A binder for the energy transducer TonB faces a mixed chemical surface: aromatic and aliphatic side chains spread over a helix and neighbouring strands, with charged residues and backbone groups around them. The problem is to cover the nonpolar patches without crowding them or stranding polar groups away from water.

Target sequence: MRKYFIASLLVFAICFVTKAQTKPDSSKKETEVFLPVDVSAEFPGELEKFAQYIFKNLKYPEKAKEEKTQGKVFVSFVVEKDGSLTDIKIFKSVSPELDAEAIRLMKASPKWKPGMQGNNPVRQNYTLPIPFTLDN

Starting minibinder, 70 residues: ESLVELYDKQWDEFEDKFKKKGFSKREAEIIFVAFFANYLNMMNSGKSGKSAEELYEEFRKKILEFIESQ

Co-folded model of the target and the binder:
């Protein structure tokens, strides 16, 4: 299972390098999280690493498992210029237990690659689903 | 459409395709989240010159190629 996943994802590693035109941008304040960025923030490594992180680190709460509570918790956070995650909060709730685990999972994240405007790292808002799915 | 609605619509399209390749629902959805995060990365990045529809089709191609390679 994980062996096939790892091998397959390596084949689909795609570099989306977008070269921005030369920008006469003199202020980092214009690179706030609400402005377009040249390169968006991302989990360190290829997309395989984010899936692996969730597989390895997501802890399904026992109460939620017993009650068969499932869903996608949408978590909002800021990726800071140094890649740390801050202002971690629930964007769309499922349950107190699942919400708490989604926050814990994001708090435990390694530093992300920060968003870039030219050669300057910028703060960026992200919202992502954390799936809580039980197999039949 | 909201981010939640976008996710659900796209997941509904691909769930059965993963299942046919032997992925459990849990495995498939975690993998799908990683593809969706990559799609959001492309949408939030500047100046590909590509429309939202073009980026969506690239996302679809990537995930279909992954599924078919399994």
């Amino acid at each position: 299972m994980r062996k096939y996943f790892i091998a397959s994802l390596l084949v689909f590693a795609i570099c989306f390098v977008t070269k921005a035109q030369t920008k006469p941008d003199s202020s980092k304040k214009e690179t706030e999280v609400f402005l377009p960025v040249d390169v968006s923030a991302e989990f360190p490594g290829e997309l395989e690493k984010f899936a692996q992180y969730i597989f390895k680190n997501l802890k399904y709460p026992e109460k939620a498992k017993e009650e068969k509570t499932q869903g996608k918790v949408f978590v909002s956070f800021v990726v800071e210029k140094d890649g740390s995650l801050t202002d971690i909060k629930i964007f769309k709730s499922v349950s107190p237990e699942l919400d708490a685990e989604a926050i814990r999972l994001m708090k435990a994240s390694p530093k992300w690659k920060p968003g870039m405007q030219g050669n300057n790292p910028v703060r960026q808002n992200y919202t992502l689903p954390i799936p809580f799915t039980l197999d039949n | 459409e909201s981010l939640v609605e976008l996710y659900d619509k796209q997941w509904d399209e691909f769930e059965d395709k993963f299942k046919k390749k032997g992925f459990s629902k849990r495995e498939a959805e975690i993998i799908f989240v990683a593809f969706f995060a990559n799609y959001l990365n492309m949408m939030n990045s500047g100046k590909s010159g590509k429309s939202a529809e073009e980026l969506y089709e690239e996302f679809r191609k990537k995930i279909l190629e992954f599924i078919e390679s399994q």

All structures here are computed, and each effect comes from comparing modelled interfaces rather than from measurement. At the start, binder helix 1 lies against the target's strands, while helix 2 spans strands, helix and loops. Each design is made from, and compared with, the best one so far, called the reference. Mutations are always on the binder.

## Design 1: V4→F, E27→Y

Binder V4, in helix 1, rests on target F74 and K92, and binder E27, in helix 2, on target F55. In predicted binding, the variant is severely impaired, and the start remains the reference.

The phenylalanine adds target F91 and the tyrosine keeps F55, but the binder shifts and its E29 leaves target K72. These contacts do not explain so large a drop.

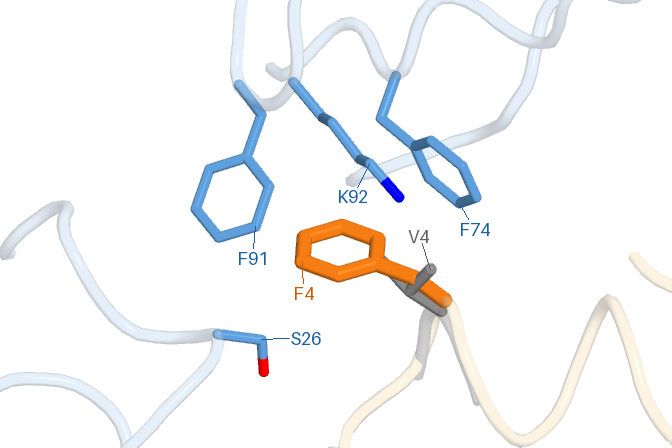
V4→F near target F74, F91 and K92, with the old side chain gray, the new one orange and target residues blue. In every panel, a dashed line is a polar contact in that particular model; some don't hold up in repeat predictions, and the text doesn't count them.

## Design 2: K25→R, R26→K

Both helix 2 residues lie against target T133 and hydrogen-bond through their backbones to target D135. The swap weakens predicted binding and is dropped.

Binder K26 keeps both contacts, but R25 loses its hydrogen bond, and binder E29 leaves target K72. Net charge is conserved, so local geometry is the likelier cause.

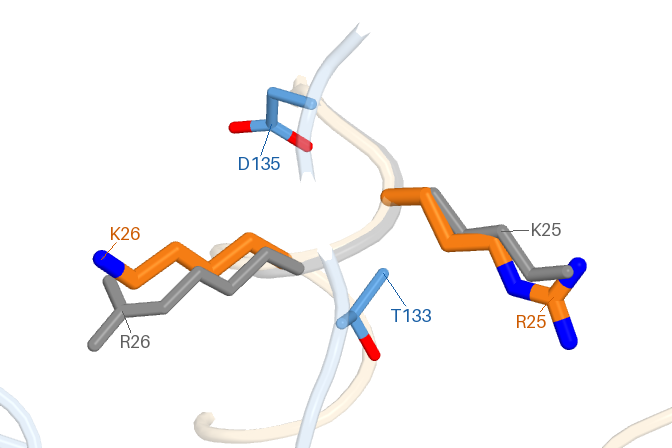
K25→R and R26→K beside target T133 and D135.

## Design 3: V33→S, N38→R, M42→E

In helix 2, V33 touches target P131, N38 touches target L47, and M42 has no lasting partner. The predicted affinity flag goes up, and this design becomes the reference.

Binder R38 forms a salt bridge with target E42, the serine stays on target P131, and the binder's own E42 only grazes target S40. The binder resettles, bringing its I30 onto target P131 and its F36 onto target F74. The charge pair is a plausible source of the gain, though no mutation is tested alone.

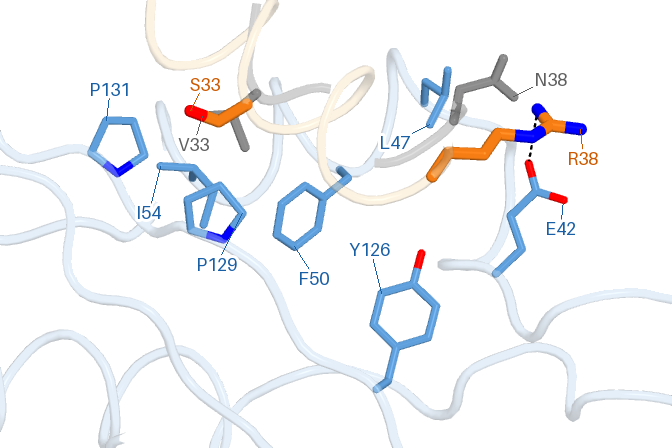
V33→S and N38→R with target residues including E42, L47 and P131.

## Design 4: I31→M, A37→L

In helix 2, I31 skims target A51 and F55, and A37 sits on target L128. Once both mutations are in place, the binder is predicted to bind more loosely, so the reference stands.

The leucine also reaches target F50 and W112, but binder I30 comes off target P131 and binder F36 off target F74. Extra bulk at position 37 may lever the helix out of its seat.

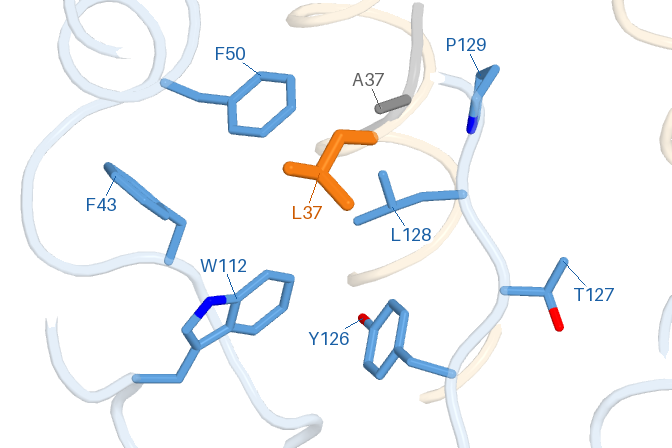
A37→L among target F50, W112 and L128.

## Design 5: L3→F, R26→K, K47→E

Binder L3, in helix 1, meets target F74 and F91; R26 holds target T133 and D135; and loop residue K47 touches target P36 and V37. With these mutations, predicted binding is down against the reference.

Positions 3 and 26 keep their partners, while the glutamate loses target P36 and binder I30 slips off target P131. R26→K appears in two weakened designs, but never alone.

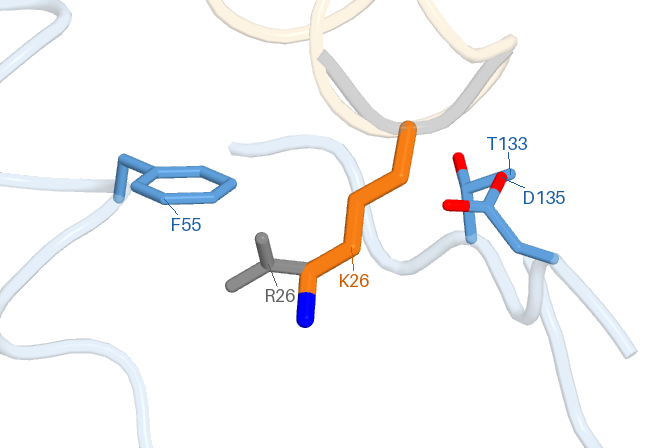
R26→K near target F55, T133 and D135.

## Design 6: E27→A, F66→H

Binder E27 leans on target F55, while F66, in binder helix 3, has no consistent contact. Binding-wise, the variant is predicted to be about unchanged, and it is not kept.

Alanine still reaches target F55, and the histidine finds no partner. The carboxylate at position 27 therefore seems to contribute little.

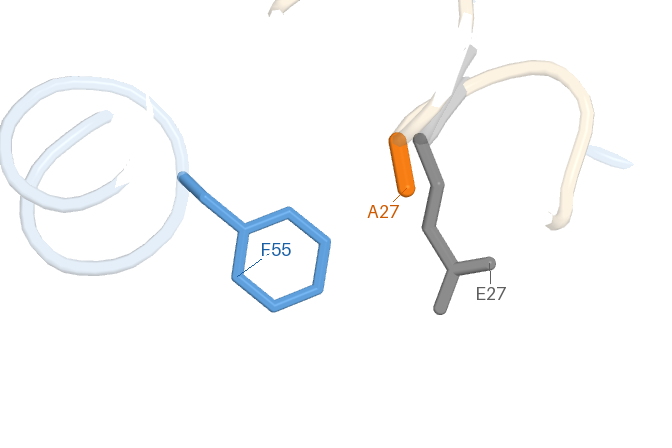
E27→A against target F55.

## Design 7: Y7→K, F36→L

Binder Y7, in helix 1, lies across target K72, F74 and P129, and binder F36 shares the latter two from helix 2. The pair of mutations greatly weakens predicted binding.

Neither replacement holds a contact, and the salt bridge from binder D8 to target K72 disappears. The two rings probably cover this patch in a way that leucine and lysine cannot, and the new positive charge may also repel target K72.

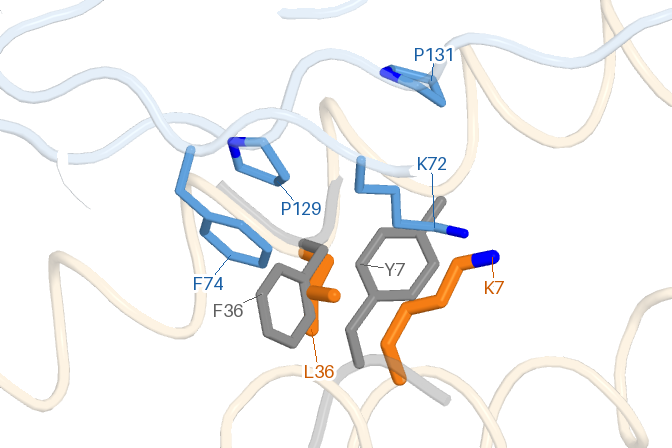
Y7→K and F36→L facing target K72, F74 and P129.

## Design 8: Y7→A, F35→L, N41→A

Binder Y7 covers target K72, F74 and P129. In helix 2, F35 touches target L47, and N41 touches target Y126 while hydrogen-bonding to the backbone of target T127. The predicted affinity flag is sharply down.

Binder A7 retains only target F74, the leucine disengages, and binder A41 keeps target Y126 without the hydrogen bond. Three side chains shrink together, so the cost is plausibly shared.

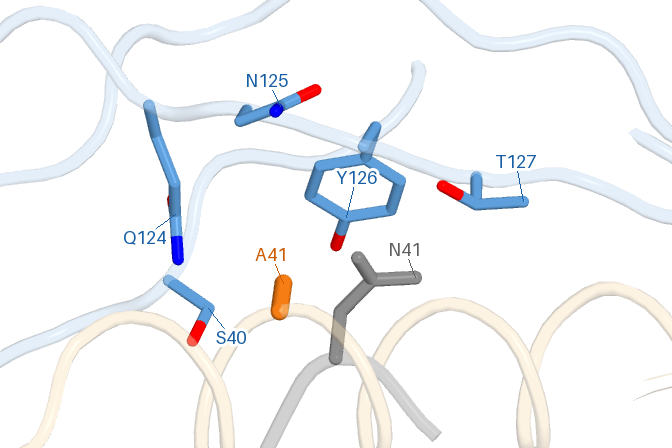
N41→A beside target Y126 and T127.

## Design 9: E29→M, F66→Y

Binder E29, in helix 2, rests on target P131 and hydrogen-bonds to target T133; binder F66 has no regular partner. Once mutated, the binder is expected to bind much as before, and the reference stays.

Methionine keeps target P131 but gives up the hydrogen bond, while the tyrosine reaches target L47. Either that bond is worth little or the new packing offsets it.

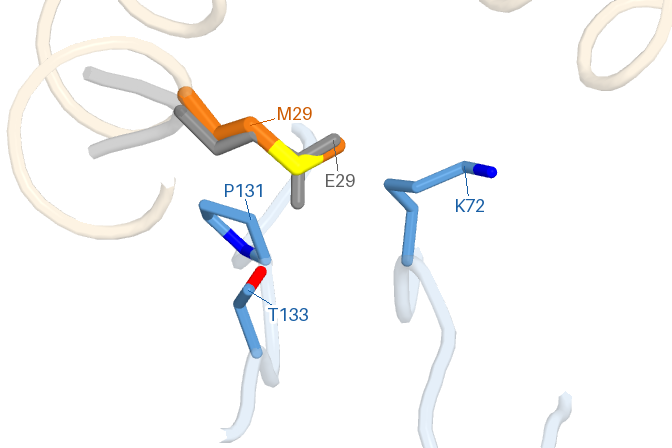
E29→M near target K72, P131 and T133.

## Design 10: E27→F, N41→Y

Binder E27 touches target F55, and binder N41 engages target Y126 and the T127 backbone. With two new rings on the binder, modelled binding is down against the reference.

The phenylalanine adds target A51 and Q52, and the tyrosine adds target V37 and Q124. However, the backbone hydrogen bond goes, and binder L40 leaves target T127. Broader contact may be a poor trade for an amide that satisfies a strand's backbone.

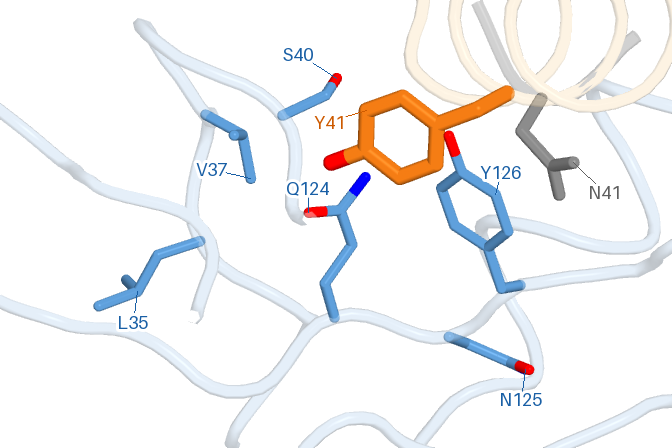
N41→Y among target V37, Q124 and Y126.

## Design 11: I30→M, F35→E

In helix 2, I30 nests among target A51, I54, F55 and P131, and F35 meets target L47. For binding, the variant is predicted to be impaired.

Methionine keeps the target helix but loses P131. The glutamate still lies on target L47, which binder A34 now leaves. Branched isoleucine may fit better, and a carboxylate against leucine probably pays for shedding water.

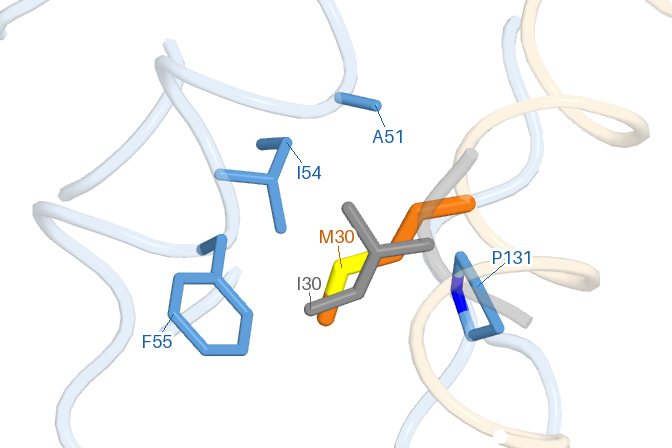
I30→M with target A51, I54, F55 and P131.

## Design 12: Y7→N, F36→R, A37→V

Binder Y7 and F36 share target F74 and P129, with Y7 also on target K72; binder A37 sits on target L128. These mutations greatly weaken computed binding.

Asparagine keeps only target F74, and arginine merely brushes the patch. Valine adds target F50, W112 and Y126, but binder N41 loses its bond to target T127. Lost aromatic cover and crowding at position 37 would both fit the earlier designs.

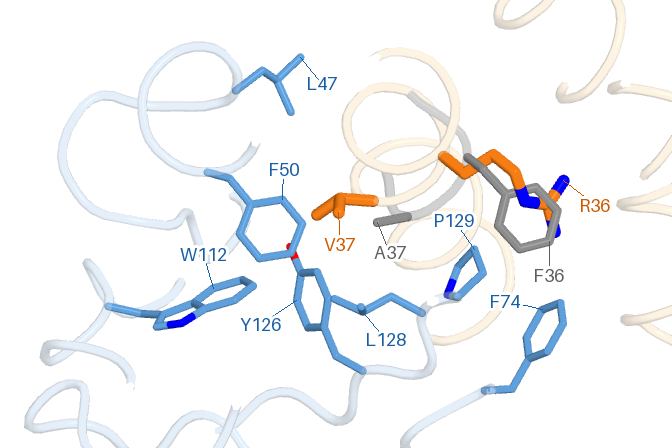
F36→R and A37→V near target F50, F74, L128 and P129.

## Design 13: E27→Y, A34→L

Both positions face the target helix, binder E27 at target F55 and binder A34 at target L47. The predicted affinity flag is up, making this the new reference.

Leucine now contacts target F43, L47, F50 and A51, tyrosine spans target A51 and F55, and binder I31 settles onto target L47 and A51. The leucine likely fills a nonpolar hollow that alanine leaves open. E27→Y also appears in the much poorer design 1, so its own contribution is uncertain.

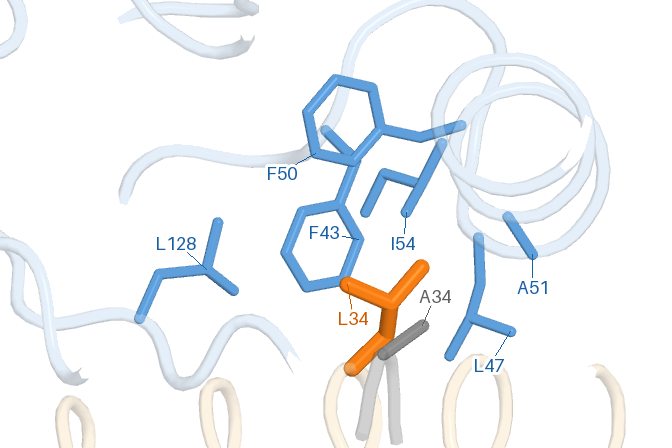
A34→L amid target F43, L47, F50 and A51.

## Design 14: S33→Y, F66→L

In this reference, binder S33 lies on target P129 and P131, and binder F66 touches target E48. Once these mutations are made, the binder is predicted to hold the target more loosely.

Leucine keeps target E48. Tyrosine trades target P131 for K72, while binder Y7 loses that lysine and binder I31 lifts off the target helix. The space beside the prolines may be too tight for a ring.

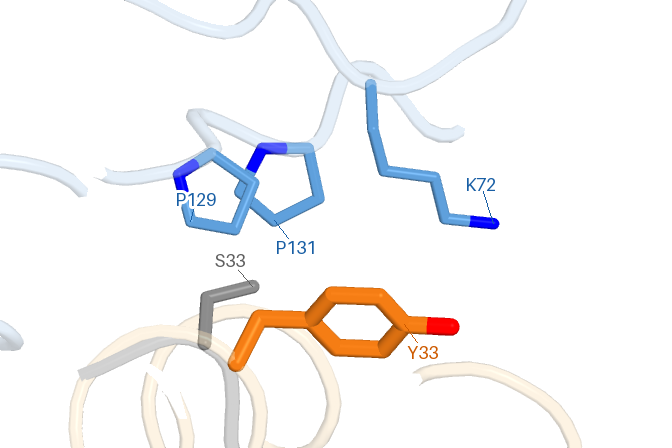
S33→Y beside target K72, P129 and P131.

## Design 15: V4→F, K25→P, K47→E

Binder V4, K25 and K47 touch target F74, T133 and V37, respectively. Predicted binding is flat against the reference, which is retained.

Phenylalanine gains target F91 and K92, but binder L3 loses target F91 and binder F36 loses target F74. Proline only grazes target D135, and the glutamate sits near the like charge of target D38. Gains and losses may cancel. V4→F, also present in design 1, is apparently tolerable in this setting.

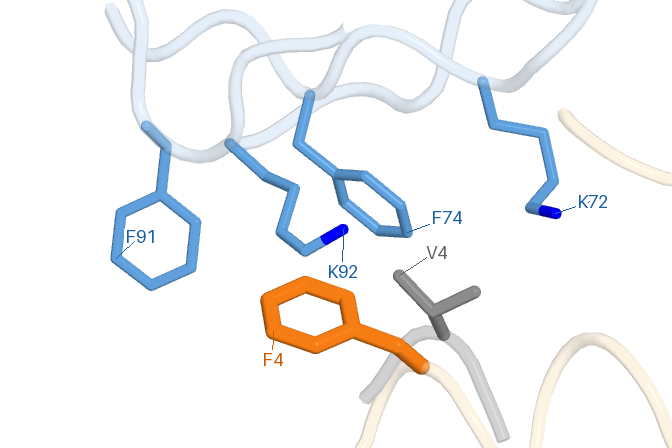
V4→F with target F74, F91 and K92.

## Design 16: N44→F, S48→T, K62→R

Binder N44, in helix 2, touches target S8, while binder S48 (loop) and K62 (helix 3) have no stable contacts. In predicted binding, the variant is essentially unchanged, and it is not carried forward.

The phenylalanine just skims target T127, and the other two remain unengaged, suggesting that these positions are peripheral.

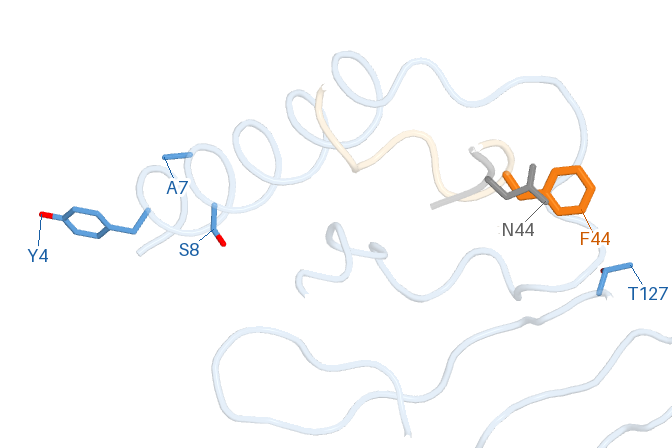
N44→F near target S8 and T127.

## What the predictions favor

The best overall is design 13, predicted to bind far better than the start, with a confidently modelled interface. It carries E27→Y, V33→S, A34→L, N38→R and M42→E.

Final sequence: ESLVELYDKQWDEFEDKFKKKGFSKRYAEIIFSLFFARYLNEMNSGKSGKSAEELYEEFRKKILEFIESQ

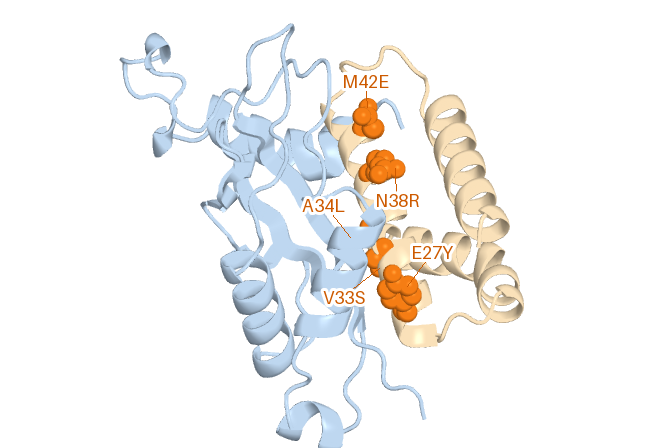
The final complex, with the target pale blue, the binder pale orange and side chains that differ from the start as orange spheres.

The predictions favor a binder that covers two nonpolar patches. On the strands, aromatic binder Y7 and F36 cover target F74, with Y7 extending to target K72 and P129. Against the target helix, binder I30 and L34 supply branched aliphatic packing, flanked by binder Y27, I31 and F35. Matched polar groups surround this core: binder D8 pairs with target K72, binder R38 with target E42, and binder N41 with the target T127 backbone.

Because the mutations come in groups, preferences at single positions remain inferences. The models favor small side chains at binder positions 33 and 37, and tolerate some variety at 27, 44, 48, 62 and 66. They disfavor removing the rings at 7 and 36, placing a negative charge at 35, replacing the amide at 41, and adding bulk that wins local contacts while unseating the rest of the interface.